# Shaping a nanobody against hydroxymyristoyl-ACP dehydratase

The nanobody covers a helical stretch of hydroxymyristoyl-ACP dehydratase from a gammaproteobacterium, along with neighboring strands and loops. This surface mixes hydrophobic side chains with polar groups and an aspartate. All structures and outcomes here are model predictions, and experiments might show something different.

Target sequence: MNNLPIELTAPIIVPRDHPSLADHFPSRPVAPGALVLDLMISAYLARFPQKKLVEIVVAKFLQPVAPAVVYTLTVSKGKNGSLVFKLLDANNHLLLTAAMRFEPR

Starting nanobody: EVQLVESGGGLVQAGGSLGLSCSASGLSVSNRTMGWYRQAPGKQREFVARIRILGGTYYADTVKGRFTISRDNAKNTVYLQMNSLKPEDTAVYYCSSSTYLSPTYWGQGTLVTVSS

Predicted starting complex, target first:
């Protein structure tokens, strides 16, 4: 059996009400990559609170991520004990992929 | 059991400074979004500051430029440095831990009173 099981599927939304964006002028049409990674890691650790992030092995930012849009996170097993994080839009287009390692706390 | 314990609250004159601490047990502050919220008498609890797992910091507009959130992972502690305090900052301040978008653990709070 060569399938690596999906360990998590979760919605991801970058909040529009970021404190730096509180005025009437939109200051960022695209979410910062580090914020998007942080939200994905947070969603994983919410489901698996006994885990600890050890390493972000690679992150590829393929398409811009907009605030206030709902995307789909999937997390599956990858090679060498890492997990593959993918962020997908409603049309299943890949916006971000990352390989990360977690260990027990 | 998760426990968040705030300290450092007290009475301070307008224009003064005060540092709050939040000691955590039963969770690691490096693995969670940590935050501060406050509640003035008769008002709803409101967001003050947040520090995310990868270190990004975020502030309510009413405190931006005056307050700084930080953490010390070795001490498992989150801090809120409050400068240029105003009477409107008077509130009970709560430390929080969030799993994703919403706080799931709260401390008991520490009272900050800013006199004019």
């Amino acid at each position: 059996m060569n399938n690596l099981p999906i360990e998590l599927t979760a919605p991801i939304i970058v909040p529009r009400d970021h404190p730096s964006l509180a005025d009437h002028f939109p200051s960022r049409p695209v979410a910062p990559g580090a914020l998007v990674l942080d939200l994905m890691i947070s969603a994983y650790l919410a489901r698996f609170p006994q885990k600890k992030l050890v390493e972000i092995v690679v992150a590829k930012f393929l398409q811009p991520v907009a605030p206030a849009v709902v995307y789909t996170l999937t997390v599956s097993k990858g090679k060498n004990g890492s997990l593959v994080f993918k962020l997908l839009d409603a049309n299943n287009h890949l916006l971000l992929t990352a390989a990360m390692r977690f260990e027990p706390r | 059991e998760v426990q968040l314990v705030e300290s450092g609250g007290g009475l301070v004159q307008a224009g003064g400074s005060l540092g709050l601490s939040c000691s955590a047990s039963g969770l690691s502050v490096s693995n969670r979004t940590m935050g501060w919220y406050r509640q003035a008498p008769g008002k709803q609890r409101e967001f003050v500051a947040r520090i995310r797992i990868l270190g990004g910091t975020y502030y309510a507009d009413t405190v931006k430029g005056r307050f700084t959130i930080s953490r010390d992972n070795a001490k498992n502690t989150v801090y809120l440095q409050m400068n240029s305090l105003k009477p409107e900052d008077t509130a009970v301040y709560y430390c929080s831990s969030s799993t994703y978008l919403s706080p799931t653990y709260w401390g008991q709070g520490t009272l900050v009173t800013v006199s004019s």

Numbering runs sequentially along each chain, without an antibody scheme. Every step alters the nanobody and is compared with the parent sequence, the best design so far.

## Leu27Phe and Arg32Lys

How does CDR1 take a larger hydrophobe and a different cation? The variant scores below the parent sequence. Leu27 and Arg32 only graze target Arg105 and Pro49, respectively, which does little to explain why the variant has no reliable pose.

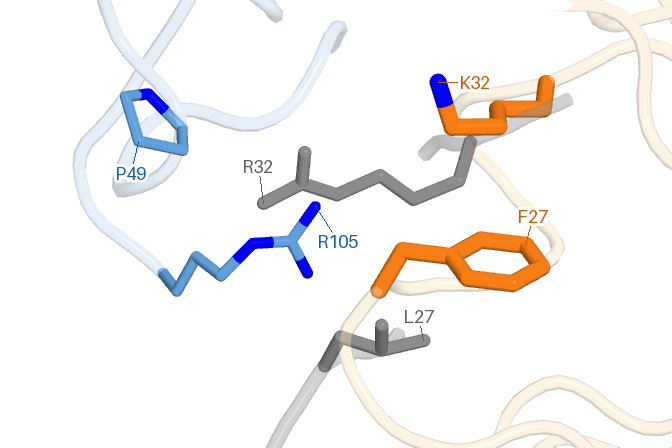
Leu27Phe and Arg32Lys near target Pro49 and Arg105, with old side chains gray, new ones orange and target residues blue. Each close-up shows one of several predicted models, with close polar atoms joined by dashes; the text follows the consensus of the predictions, so the two can differ.

## Arg52Asn

What follows from shortening this CDR2 residue? The calculation disfavors it. Arg52 lies against target Leu35 and Asp38, while the variant's placement is uncertain. Asparagine may lack the reach to cover that patch.

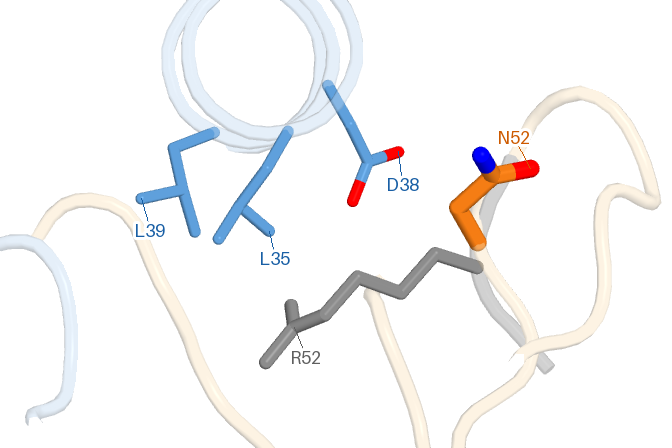
Arg52Asn beside target Leu35, Asp38 and Leu39.

## Gly26Asn, Ile53Lys, Tyr100Thr and Leu101Tyr

How do changes across all three CDRs fare? They underperform in silico, with no dependable pose. Gly26 and Leu101 are peripheral, but Ile53 packs against target Asp38, Ile41 and Ser42. Tyr100 hydrogen-bonds to the target's Pro11 backbone and covers Ile12, Leu39, Ser42 and Ala43. Losing either side chain could be costly.

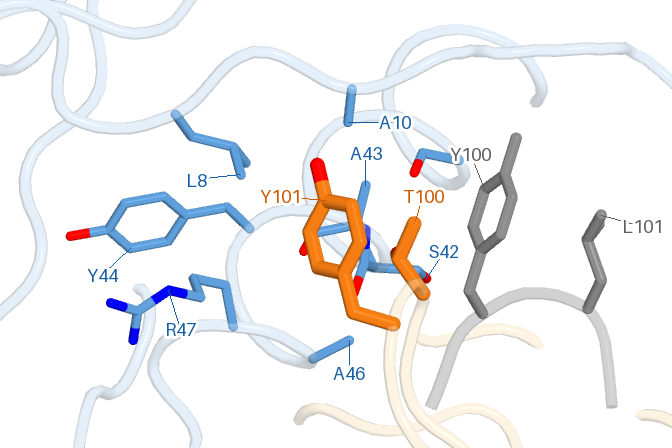
Tyr100Thr and Leu101Tyr overlaid on the earlier pose, near target Leu39, Ser42 and Ala43.

## Thr99Tyr

What does a ring do at this CDR3 position? It scores above threonine, and the variant becomes the parent sequence. Both residues rest on target Ala46, so the contacts offer no clear explanation.

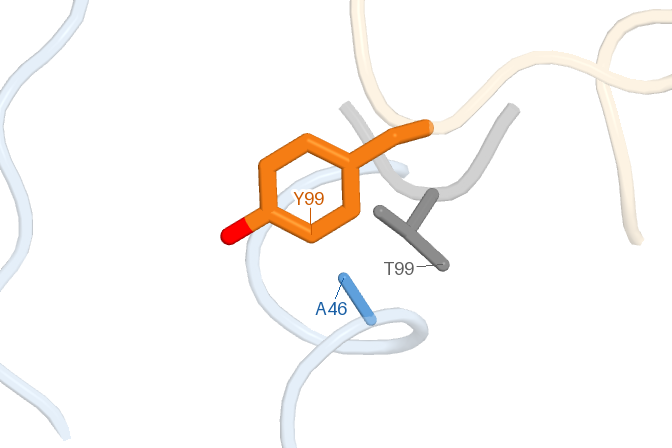
Thr99Tyr beside target Ala46.

## Ile53Phe

Can an aromatic replace this CDR2 isoleucine? The calculation strongly disfavors it. Ile53 fits against target Ile41 and Ser42 while its backbone hydrogen-bonds to Asp38. The variant cannot be placed reliably, perhaps because the ring is the wrong shape for this spot.

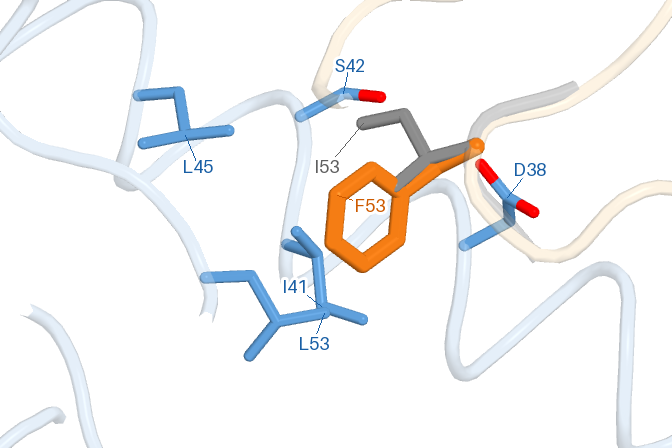
Ile53Phe overlaid on the earlier pose, near target Asp38, Ile41 and Ser42.

## Leu54Ala

What happens when the neighboring leucine is trimmed? The design scores far below the parent sequence and has no settled pose. Leu54 packs against target Leu37, Asp38, Ile41 and Ile56, and in this setting its hydrophobic bulk seems to matter.

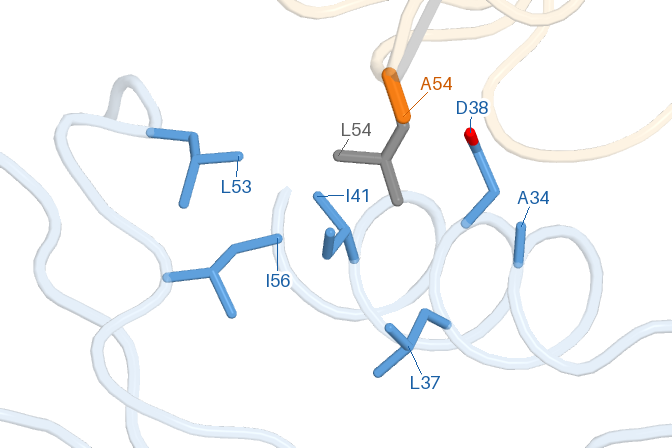
Leu54Ala overlaid on the earlier pose, near target Leu37, Ile41 and Ile56.

## Arg50Tyr and Arg52Tyr

How does CDR2 fare with tyrosines for these arginines? It underperforms badly in silico. Arg50 skims target Ser20, and Arg52 covers Leu35 and Asp38. Without a trustworthy pose for the variant, neither substitution can be singled out.

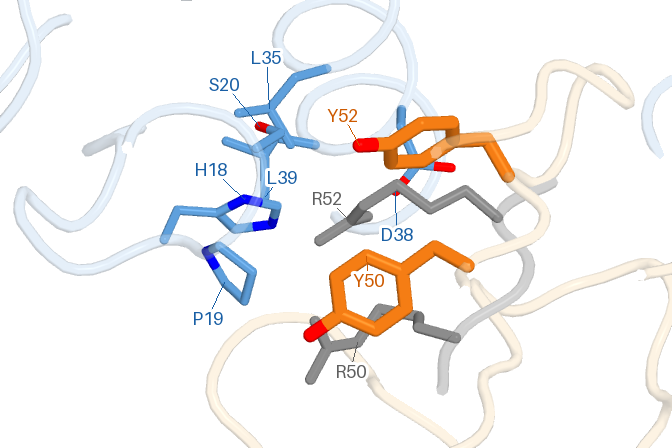
Arg50Tyr and Arg52Tyr near target Ser20, Leu35 and Asp38.

## Tyr58Leu

What is the effect of an aliphatic side chain here in CDR2? The calculation disfavors it. Tyr58 has no consistent target contact, so the interface does not explain the drop or the variant's uncertain placement.

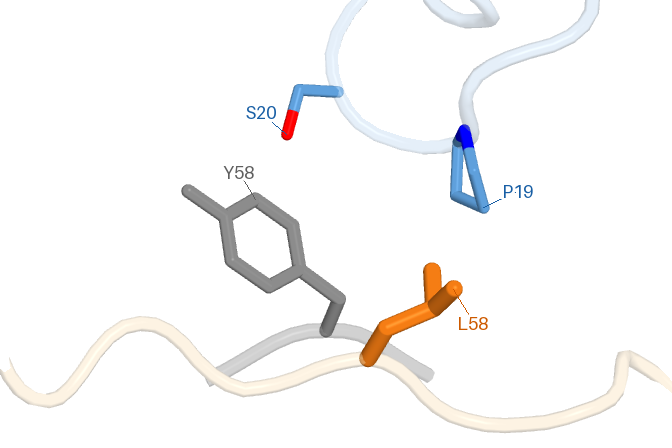
Tyr58Leu near target Pro19 and Ser20.

## Arg52Tyr and Leu54Ala

What comes of enlarging one CDR2 side chain into a ring and trimming another? The pair outperforms the parent sequence in silico and is carried forward. Tyr52 keeps arginine's contacts with target Leu35 and Asp38, adds Ala34 and hydrogen-bonds to Ser20. Ala54 only brushes the hydrophobic patch that leucine covered.

Elsewhere, nanobody Thr33 and Arg50 gain hydrogen bonds to target Asp38 and Ser20, respectively, and Ile53 reaches target Leu45, though some CDR1 and CDR3 packing is lost. Since Leu54Ala alone scores far below the same parent sequence, Tyr52 makes the difference alongside alanine, possibly by letting the loop settle differently.

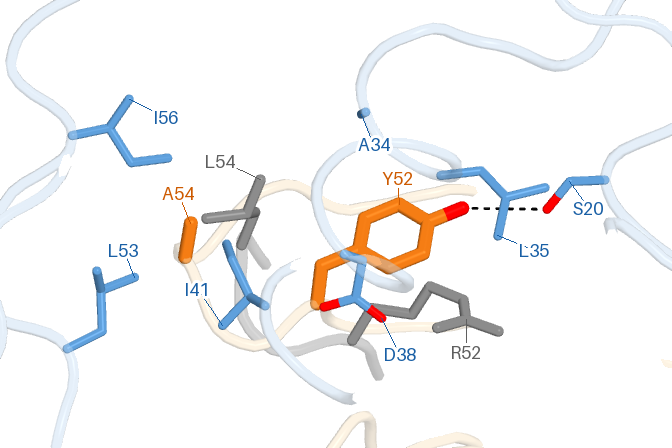
Arg52Tyr and Leu54Ala among target Ser20, Ala34, Leu35, Asp38, Ile41 and Ile56.

## Ile53Ala and Tyr100His

Are smaller residues tolerated at these sites? The variant scores far below the parent sequence, with no convincing pose. Ile53 covers target Ile41, Ser42 and Leu45, while Tyr100 spans Ser42, Ala43 and Ala46 and bonds to the Pro11 backbone. Either replacement may fall short of its partners.

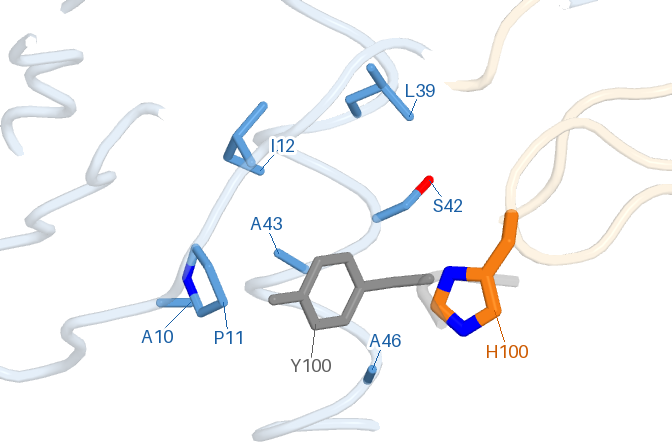
Tyr100His near target Pro11, Ser42, Ala43 and Ala46.

## Ala54Leu, Tyr58Asp, Tyr99Leu and Leu101Pro

What if leucine returns to position 54 in this company? The set is heavily disfavored by the calculation. Leu54 regains hydrophobic packing and Pro101 grazes target Ala46, but Asp58 loosens the contact Tyr58 now makes with target Ser20. Leu99 packs on the helix without Tyr99's hydrogen bonds to the target's Leu45 and Ala46 backbone. Nanobody Arg50 and Tyr52 also lose their bonds to Ser20. These losses may outweigh the added packing.

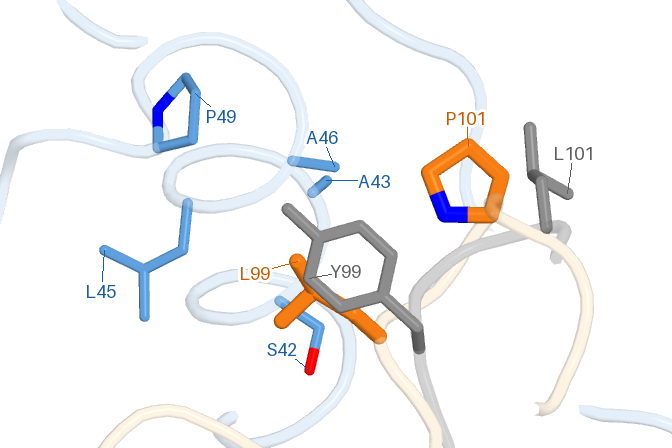
Tyr99Leu and Leu101Pro near target Ser42, Leu45 and Ala46.

## Arg32Asn, Arg50Tyr, Tyr58Leu and Tyr99Thr

How do these substitutions work together? They score far above the parent sequence and are all kept. Tyr50 trades arginine's hydrogen bond to target Ser20 for packing on His18 and Pro19, and Leu58 covers Pro19 as well as Ser20. Position 32 still has no steady partner, and Thr99 merely brushes target Ser42. Nanobody Tyr100 gains packing on target Pro11, while Tyr52 loses its Ser20 bond and Leu35 contact.

Nonpolar cover for the target's proline ring is a plausible benefit, though no substitution is isolated. Arg50Tyr and Tyr58Leu both appear in earlier disfavored variants, so context evidently matters.

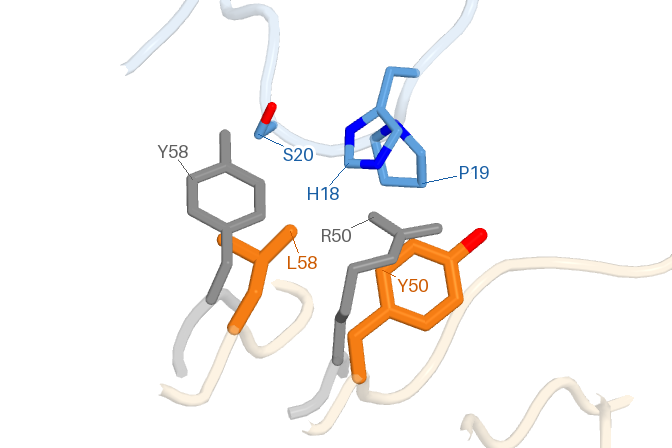
Arg50Tyr and Tyr58Leu beside target His18, Pro19 and Ser20.

## Tyr52Leu, Leu58Val, Thr99Arg and Tyr100His

What does reworking CDR2 and CDR3 this way produce? The design underperforms sharply in silico and lacks a reliable pose. Thr99 offers little contact, but the other changes disturb packing on target Ala34 and Asp38, the Pro19 loop, and the Pro11 region. Any of these could contribute.

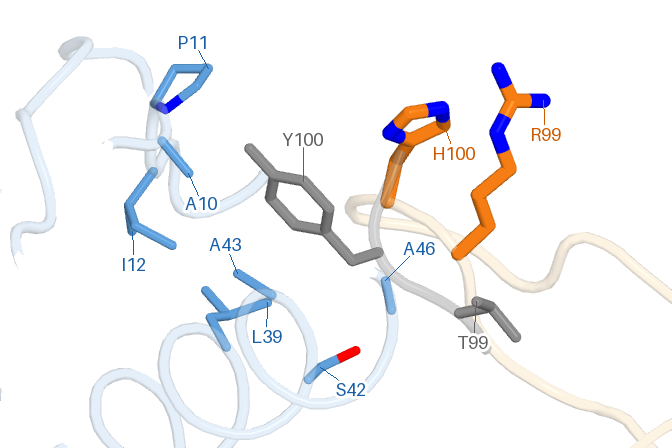
Thr99Arg and Tyr100His overlaid on the earlier pose, near target Pro11, Ser42 and Ala46.

## Tyr100Ile

Is hydrophobicity enough at position 100? Isoleucine scores far below tyrosine. It retains only the contact with target Ala43, losing hydrogen bonds and packing at Pro11 and Ser42, along with packing on Ala46. This lone substitution suggests that tyrosine's long ring and hydroxyl suit the site.

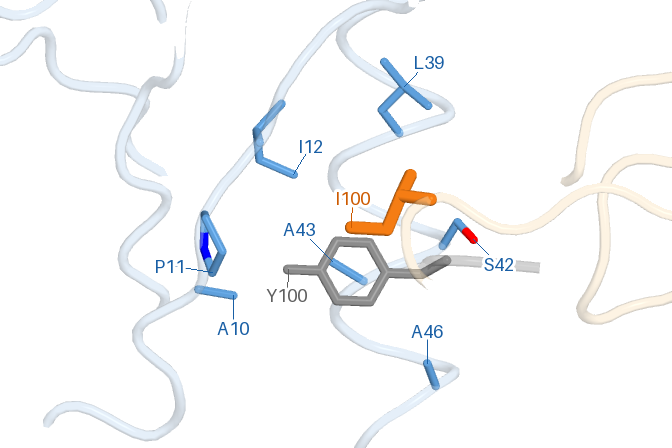
Tyr100Ile near target Pro11, Ser42, Ala43 and Ala46.

## Leu58Thr

How does a small polar residue do at position 58? The calculation disfavors it. Thr58 keeps target Ser20 but loses Pro19. Although nanobody Tyr52 recovers its Ser20 bond and Leu35 contact, covering the proline appears more valuable in this design.

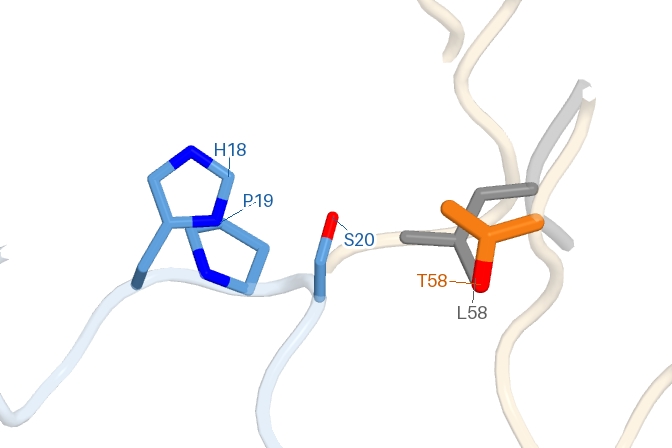
Leu58Thr beside target His18, Pro19 and Ser20.

## Ser28Asn, Thr33Ile, Tyr52Phe and Tyr100Glu

What follows when these hydroxyl-bearing residues are replaced? The variant underperforms by a wide margin in silico, and its placement is uncertain. Ser28, Thr33 and Tyr100 hydrogen-bond to target Arg105, Asp38 and the Pro11 backbone, respectively, while Tyr52 packs on Ala34 and Asp38. Isoleucine cannot make threonine's bond and glutamate lacks tyrosine's ring, but their separate effects are unknown.

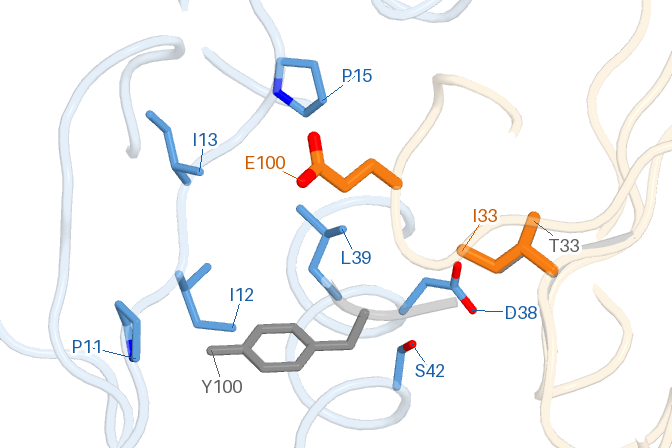
Thr33Ile and Tyr100Glu overlaid on the earlier pose, near target Pro11, Asp38 and Ser42.

## The resulting design

The best design carries Arg32Asn, Arg50Tyr, Arg52Tyr, Leu54Ala and Tyr58Leu, with position 99 back to threonine. It scores far above the starting nanobody, and its interface is predicted with confidence.

Final nanobody: EVQLVESGGGLVQAGGSLGLSCSASGLSVSNNTMGWYRQAPGKQREFVAYIYIAGGTLYADTVKGRFTISRDNAKNTVYLQMNSLKPEDTAVYYCSSSTYLSPTYWGQGTLVTVSS

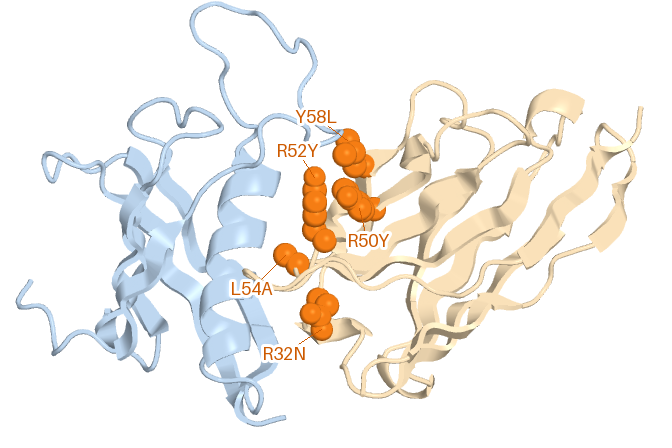
The final complex, with the target pale blue, the nanobody pale orange and side chains that differ from the start as orange spheres.

## What this target wants

The predictions favor tyrosine at nanobody position 100, bridging the target's Pro11 backbone and the helix at Ser42, Ala43 and Ala46. They favor isoleucine at 53 against target Ile41, Ser42 and Leu45, with its backbone bonded to Asp38. Tyr52, paired with a small Ala54, covers target Ala34 and Asp38. The target's Pro19 loop appears to suit the aromatic and aliphatic cover of nanobody Phe47, Tyr50 and Leu58. In CDR1, the small polar Ser28, Asn31 and Thr33 supply modelled hydrogen bonds to target Arg105, the Lys51 backbone and Asp38.

The calculations argue against replacing Tyr100, putting phenylalanine at 53, or shrinking Leu58 to threonine. They also caution against judging positions 50, 52, 54 and 58 separately, since a substitution disfavored in one setting can belong to a favored combination.